Alanine stood out at this site, recurring along a helix and leaving a low, nonpolar face for a binder to cover. The target was an ArnR1-like winged helix-turn-helix domain-containing protein from Planctomycetaceae, and the binder was a 125-residue nanobody. Nothing was measured at the bench: every structure was computed, and every effect was called from a prediction.

Target: MTDCMTDITAPRRLDDSSRRLLEAYAASTAVLLATNPEHDGRIDRLHDVDGLTDDELPMLHGQLLAAGLIEFDLNDRDGGVYSITSEGKRLLSKTSEAESESDAA

Starting nanobody: QVQLQESGGGLVQPGGSLRLSCAASGFTISTYIIGWFRQAPGKEREFVAASLLRYGVTNYADSVKGRFTISTDNAKNTVYLQMNSLNSGDTAVYYCAAIPNSLGVLRQFGDSSYWGQGTQVTVSS

Folding the sequences together gives this model.
Amino acid sequence: MTDCMTDITAPRRLDDSSRRLLEAYAASTAVLLATNPEHDGRIDRLHDVDGLTDDELPMLHGQLLAAGLIEFDLNDRDGGVYSITSEGKRLLSKTSEAESESDAA
Amino acid sequence: QVQLQESGGGLVQPGGSLRLSCAASGFTISTYIIGWFRQAPGKEREFVAASLLRYGVTNYADSVKGRFTISTDNAKNTVYLQMNSLNSGDTAVYYCAAIPNSLGVLRQFGDSSYWGQGTQVTVSS
Repeated sequence: MTDCMTDITAPRRLDDSSRRLLEAYAASTAVLLATNPEHDGRIDRLHDVDGLTDDELPMLHGQLLAAGLIEFDLNDRDGGVYSITSEGKRLLSKTSEAESESDAA
Repeated sequence: QVQLQESGGGLVQPGGSLRLSCAASGFTISTYIIGWFRQAPGKEREFVAASLLRYGVTNYADSVKGRFTISTDNAKNTVYLQMNSLNSGDTAVYYCAAIPNSLGVLRQFGDSSYWGQGTQVTVSS
């Protein structure tokens, strides 16, 4: 395990693909909870995410898990479920109004 | 100021189809969660369908799956509900609703949502 003492001050941001997957989890959770508030916010692993290829998804899931932005849970479910974490929600809330602008294409 | 206006309701025979419209102003529909709800006389308002269209995410009530479809025209800032194979149980006032979507802040449809005025759908032979 490498000591990461120097990384505390480095800029921390998601690449575009990781951010897109995090947004997909947040969006799926948001629609589900908006319409079923008793749901616990744990959802099946996402597939067919717009702008991402199937080949990227395992790596991107790993990146979000390692960054603590989503979490995985085997409890009560065959095959396991995912949920967005408080840190994942916080990261997305800082950029919510920027969506009307071009992505600097 | 956020406003929603439903249209397209009317009288239709069983097995028929209608397309409801929800025209939005004051916000871009693709960045909100847009929902359709309905309320029959003497019953509680019930969920029909909801979508966060920017991400292609949609949820339908079990009673309408396969018969109803949400779609959009972004140029008109309008959400549609295509209703096929209608039956008498679909008779209700249909409402569209919107909640702002800051993806890090999860919200529910309710008193803090934006609601349209409703459009009547009547399925009668």

Numbering ran sequentially along each chain, with no antibody scheme. Each trial made one mutation in the nanobody and was compared with the template, the best design up to that point.

Trial 1 was G104Q in CDR3, where the glycine grazed target K89, L92 and S93. Against the target, the variant was predicted to perform far worse than the template. No reliable pose emerged. The loop may have needed glycine's small size or backbone freedom here.

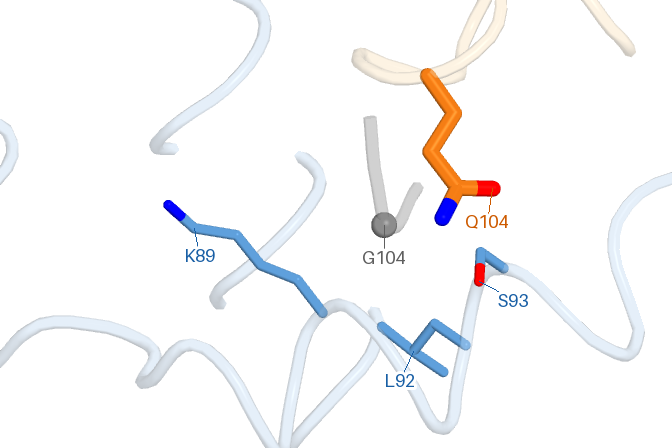
G104Q laid onto the template's pose near target K89, L92 and S93, with the old side chain gray, the new one orange and target residues blue. Each close-up shows one of several predicted models, with close polar atoms joined by dashes; some don't hold up in repeat predictions, and the text doesn't count them.

Trial 2 was N101Y in CDR3, where the asparagine only brushed target A30. Predicted binding improved, and the variant became the template. The tyrosine packed on target A27 and A30, while binder L103 lost its packing on target A26 and A27. A broad ring probably covered the alanines better than a short polar amide.

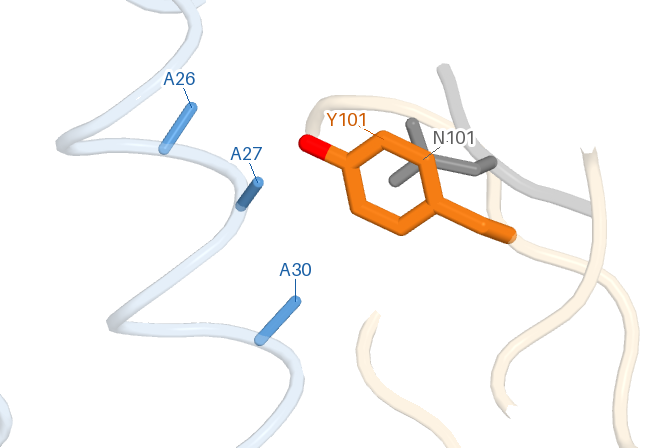
N101Y with target A26, A27 and A30.

Trial 3 was A50F in CDR2, at an alanine in light contact with target V31 and T35. The predicted outcome was a large loss of affinity. The complex could not be placed with confidence, perhaps because the ring had no room so close to the helix.

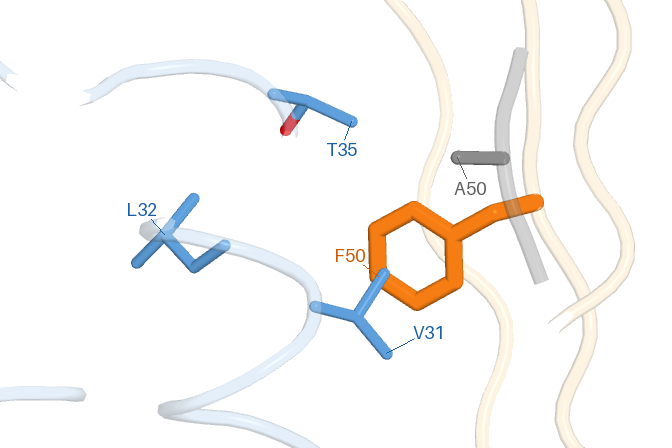
A50F with target V31, L32 and T35.

Trial 4 was Y55R in CDR2, where the tyrosine rested on target E23 and A27. The variant performed worse than the template in the prediction. Arginine kept both contacts and added a salt bridge to E23. An exposed charge pair may have been worth less than the ring's packing.

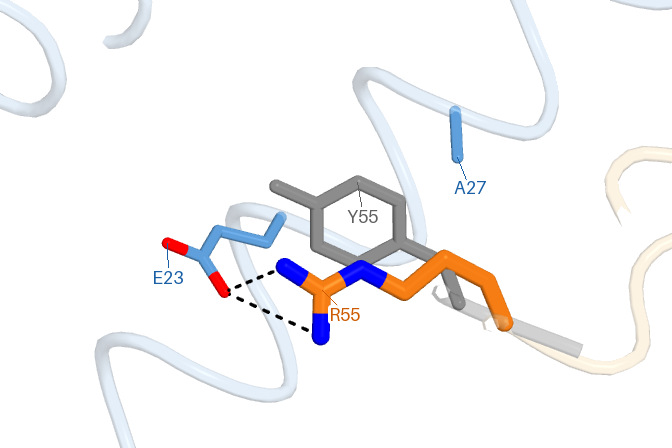
Y55R with target E23 and A27.

Trial 5 was L103W in CDR3, where the leucine now packed on target L92. Modelled binding was essentially unaffected. Tryptophan reached target E23, A26, L92 and S93, but the wider coverage brought no evident benefit.

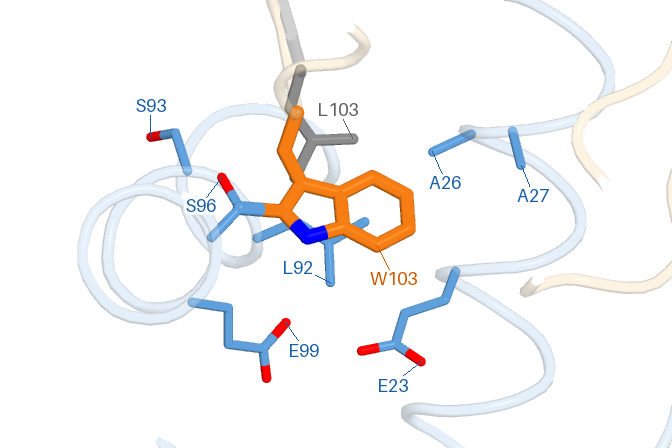
L103W with nearby target residues including E23, A26, L92 and S93.

Trial 6, L103S, replaced the same leucine resting on target L92. No real change in affinity was predicted. Serine only skimmed target K89, L92 and S93, which suggested that the leucine's packing had contributed little.

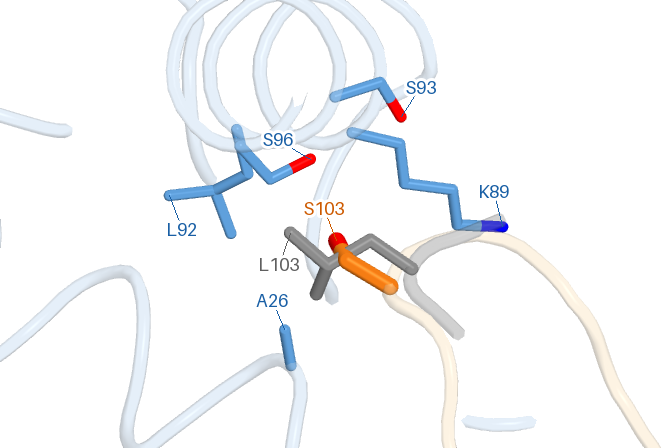
L103S with nearby target residues including K89, L92 and S93.

Trial 7 was Y101L, at the tyrosine covering target A27 and A30. Against the target, the variant was expected to perform worse than the template. Leucine held only A27, and binder F109 lost its backbone hydrogen bond to target A34. Nonpolar character alone seemed insufficient, and the ring may also have helped seat the rest of CDR3.

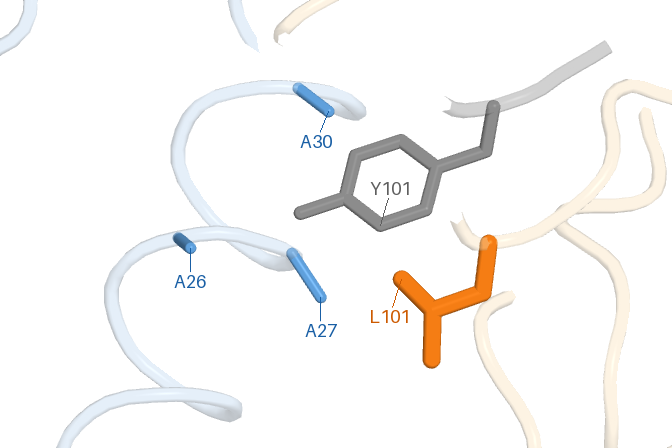
Y101L with target A26, A27 and A30.

Trial 8 was Q108Y in CDR3, where the glutamine lay against target P37. Computed binding stayed about the same. Tyrosine kept P37 and added target L33 and A34, so extra packing at this end of the site apparently counted for little.

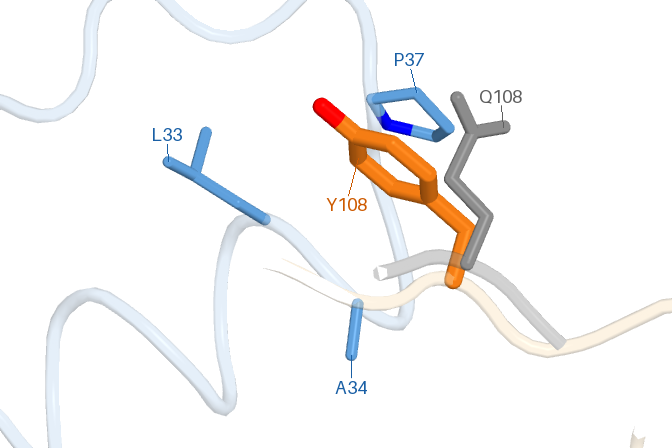
Q108Y with target L33, A34 and P37.

Trial 9 was L103V, again at the leucine on target L92. The prediction was a gain of affinity, and the mutation joined N101Y in the template. Valine packed on target K89 and L92, with a backbone hydrogen bond to target S93. Since neither tryptophan nor serine had helped, a compact branched side chain may have let the loop settle more closely.

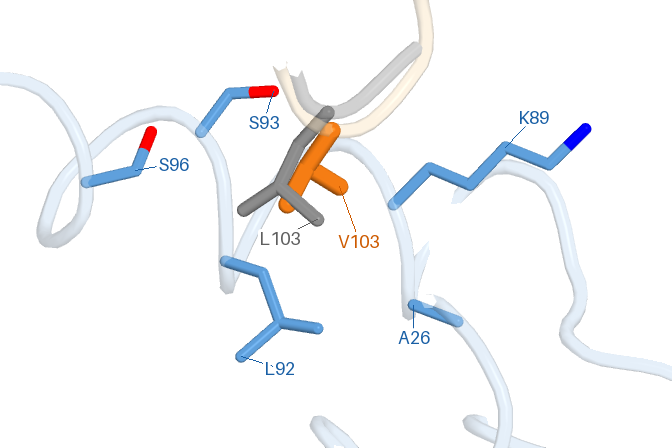
L103V with nearby target residues including K89, L92 and S93.

Trial 10 was F109N in CDR3. The phenylalanine packed on target A34 and T35 and shared a backbone-to-backbone hydrogen bond with A34. The variant was modelled as on par with the template. Asparagine made no lasting contact, and binder V103 lost its packing on target K89 and L92. Binder L106 moved from target L33 to A26, T29 and I84, a rearrangement that may have offset the losses.

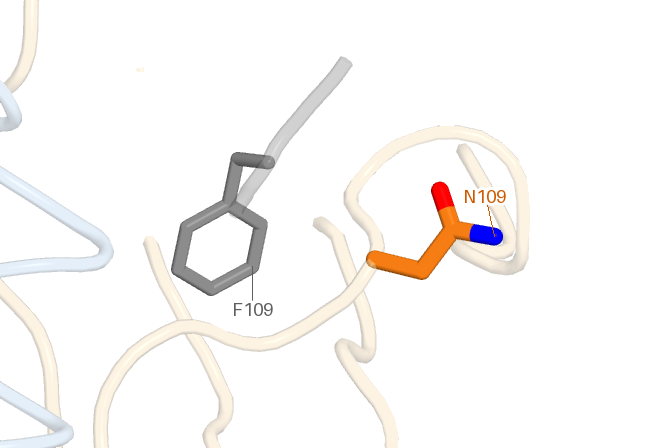
F109N with the old binder laid onto the new pose and no target residue close enough to draw.

Trial 11 was Y101R, replacing the ring over target A27 and A30. Predicted binding suffered badly. No dependable pose was found. A flexible, charged side chain was probably a poor match for alanines, which offered it no polar partner.

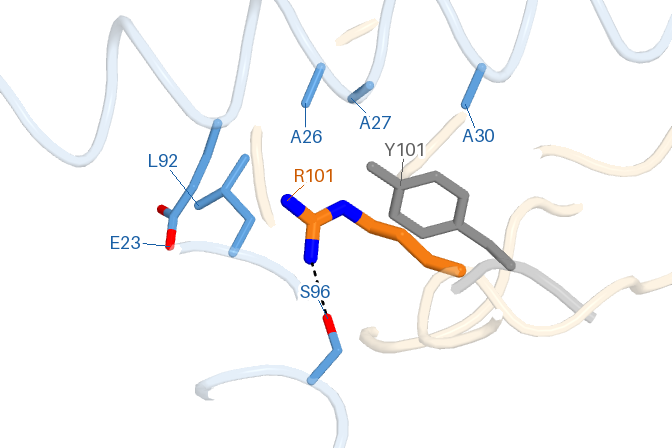
Y101R with nearby target residues including E23, A26, A27 and A30.

Trial 12 was L52G in CDR2, where the leucine packed on target A27 and V31. The computed outcome was a loss of affinity. Glycine kept only a faint touch on V31, likely leaving a gap in the hydrophobic contact.

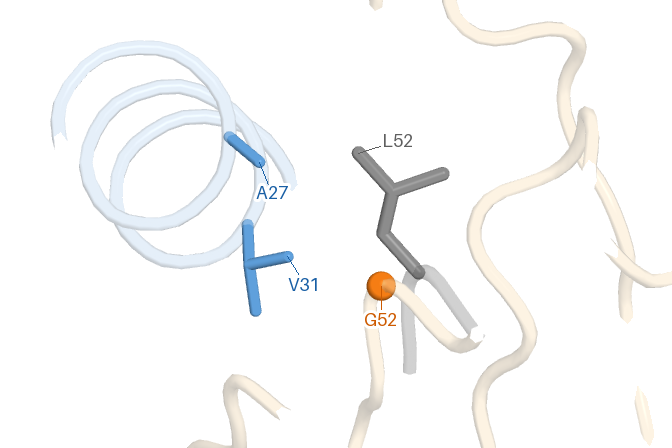
L52G with target A27 and V31.

Trial 13 was V103I, at the valine that packed on target K89 and L92 and hydrogen-bonded through its backbone to S93. The variant was predicted to perform about as well as the template. Isoleucine retained only the L92 contact, so the other interactions did not seem essential. Like valine, it branches next to the backbone, and that shape may have mattered more.

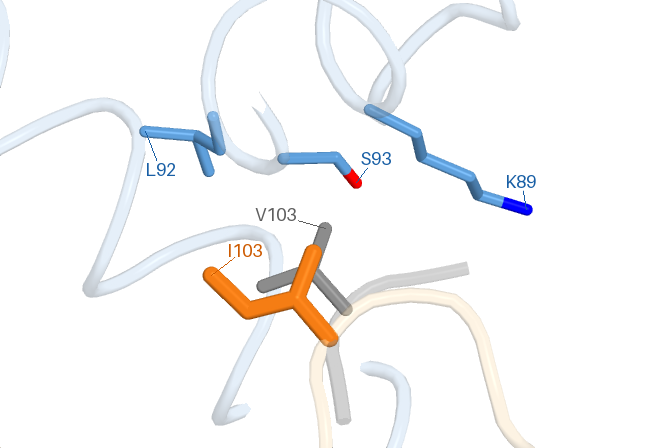
V103I with target K89, L92 and S93.

Trial 14 was L106Y in CDR3, where the leucine leaned on target L33. Modelled binding improved, and the mutation was carried into the template alongside N101Y+L103V. Tyrosine packed on target T29, A30 and L33 and formed a hydrogen bond with K89. It plausibly suited a spot with nonpolar surface for the ring and a polar partner within reach.

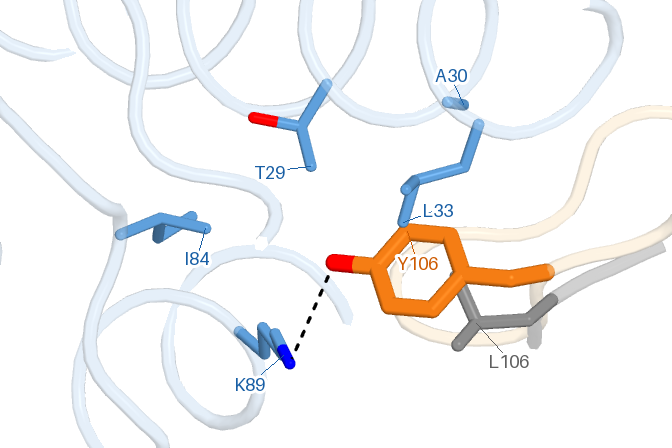
L106Y with target T29, A30, L33, I84 and K89.

Trial 15 was V57I in CDR2, where the valine sat on target A27, S28 and V31. The predicted affinity was about unchanged. Isoleucine met the same residues, so its extra carbon apparently found nothing useful to fill.

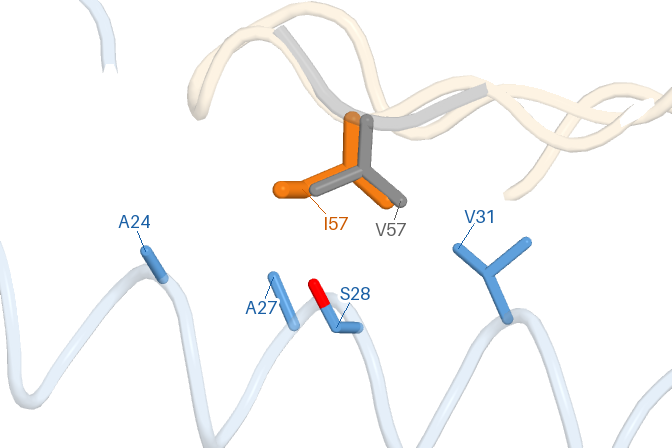
V57I with target A24, A27, S28 and V31.

Trial 16 was Q108N, at the glutamine now touching target A34 and P37. In the prediction, the variant performed on par with the template. The shorter amide kept both contacts, which fitted the tolerance already seen with tyrosine.

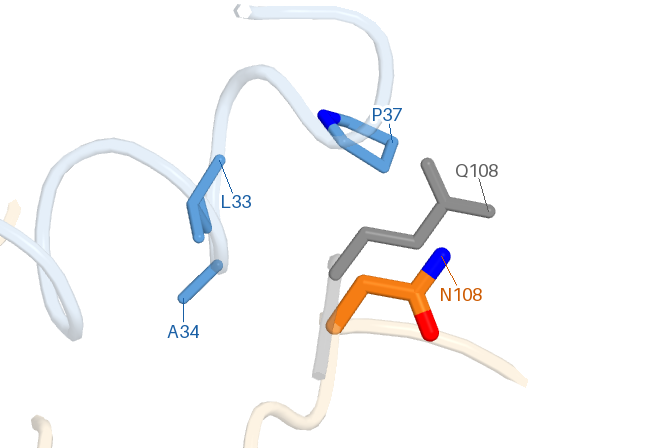
Q108N with target L33, A34 and P37.

Trial 17 was G56S in CDR2, where the glycine just reached target D50. Computed binding was effectively unaffected. Serine packed against D50 and hydrogen-bonded to it, but a bond to a loop aspartate may have merely replaced bonds to water.

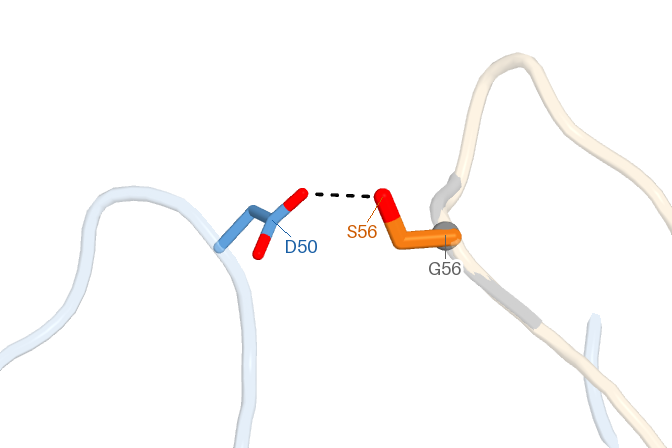
G56S with target D50.

Trial 18 was G110R in CDR3, at a glycine with no stable contact to the target. The predicted outcome was a large loss of affinity, and no trustworthy pose remained. Contacts did not explain this, though the glycine may have been needed to shape the loop.

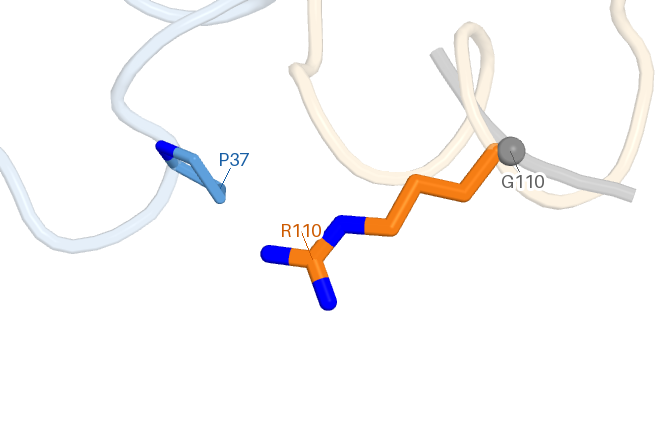
G110R laid onto the template's pose near target P37.

The best design overall was N101Y+L103V+L106Y. It was predicted to bind far better than the starting nanobody, with moderate confidence in the modelled interface.

Final nanobody: QVQLQESGGGLVQPGGSLRLSCAASGFTISTYIIGWFRQAPGKEREFVAASLLRYGVTNYADSVKGRFTISTDNAKNTVYLQMNSLNSGDTAVYYCAAIPYSVGVYRQFGDSSYWGQGTQVTVSS

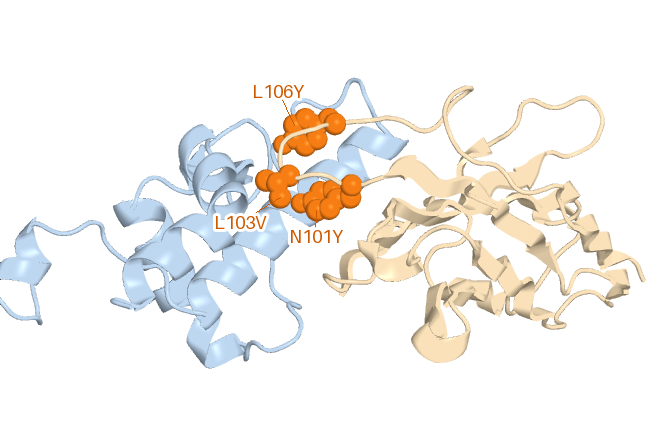
The final complex, with the target pale blue, the binder pale orange and the side chains that differ from the start shown as orange spheres.

The predictions favored hydrophobic and aromatic cover along the target helix from E23 to T35. Tyrosine was preferred at binder 101 over target A27 and A30, and at binder 106, where it also reached target K89. Binder 103 did best with a compact branched residue beside target L92, either valine or isoleucine. In CDR2, the predictions favored keeping Y55, L52 and a valine or isoleucine at 57 around target A27 and V31. Binder I33 and F47 also packed on the helix but were never varied. Binder 56, 108 and 109 tolerated the changes tried, although the change at 109 rearranged neighboring contacts.

The changes to avoid were bulk at binder A50, long side chains in place of G104 or G110, arginine at 55 or 101, leucine at 101, and removal of the L52 side chain. An added salt bridge, hydrogen bond or patch of contact was not by itself enough to raise predicted affinity.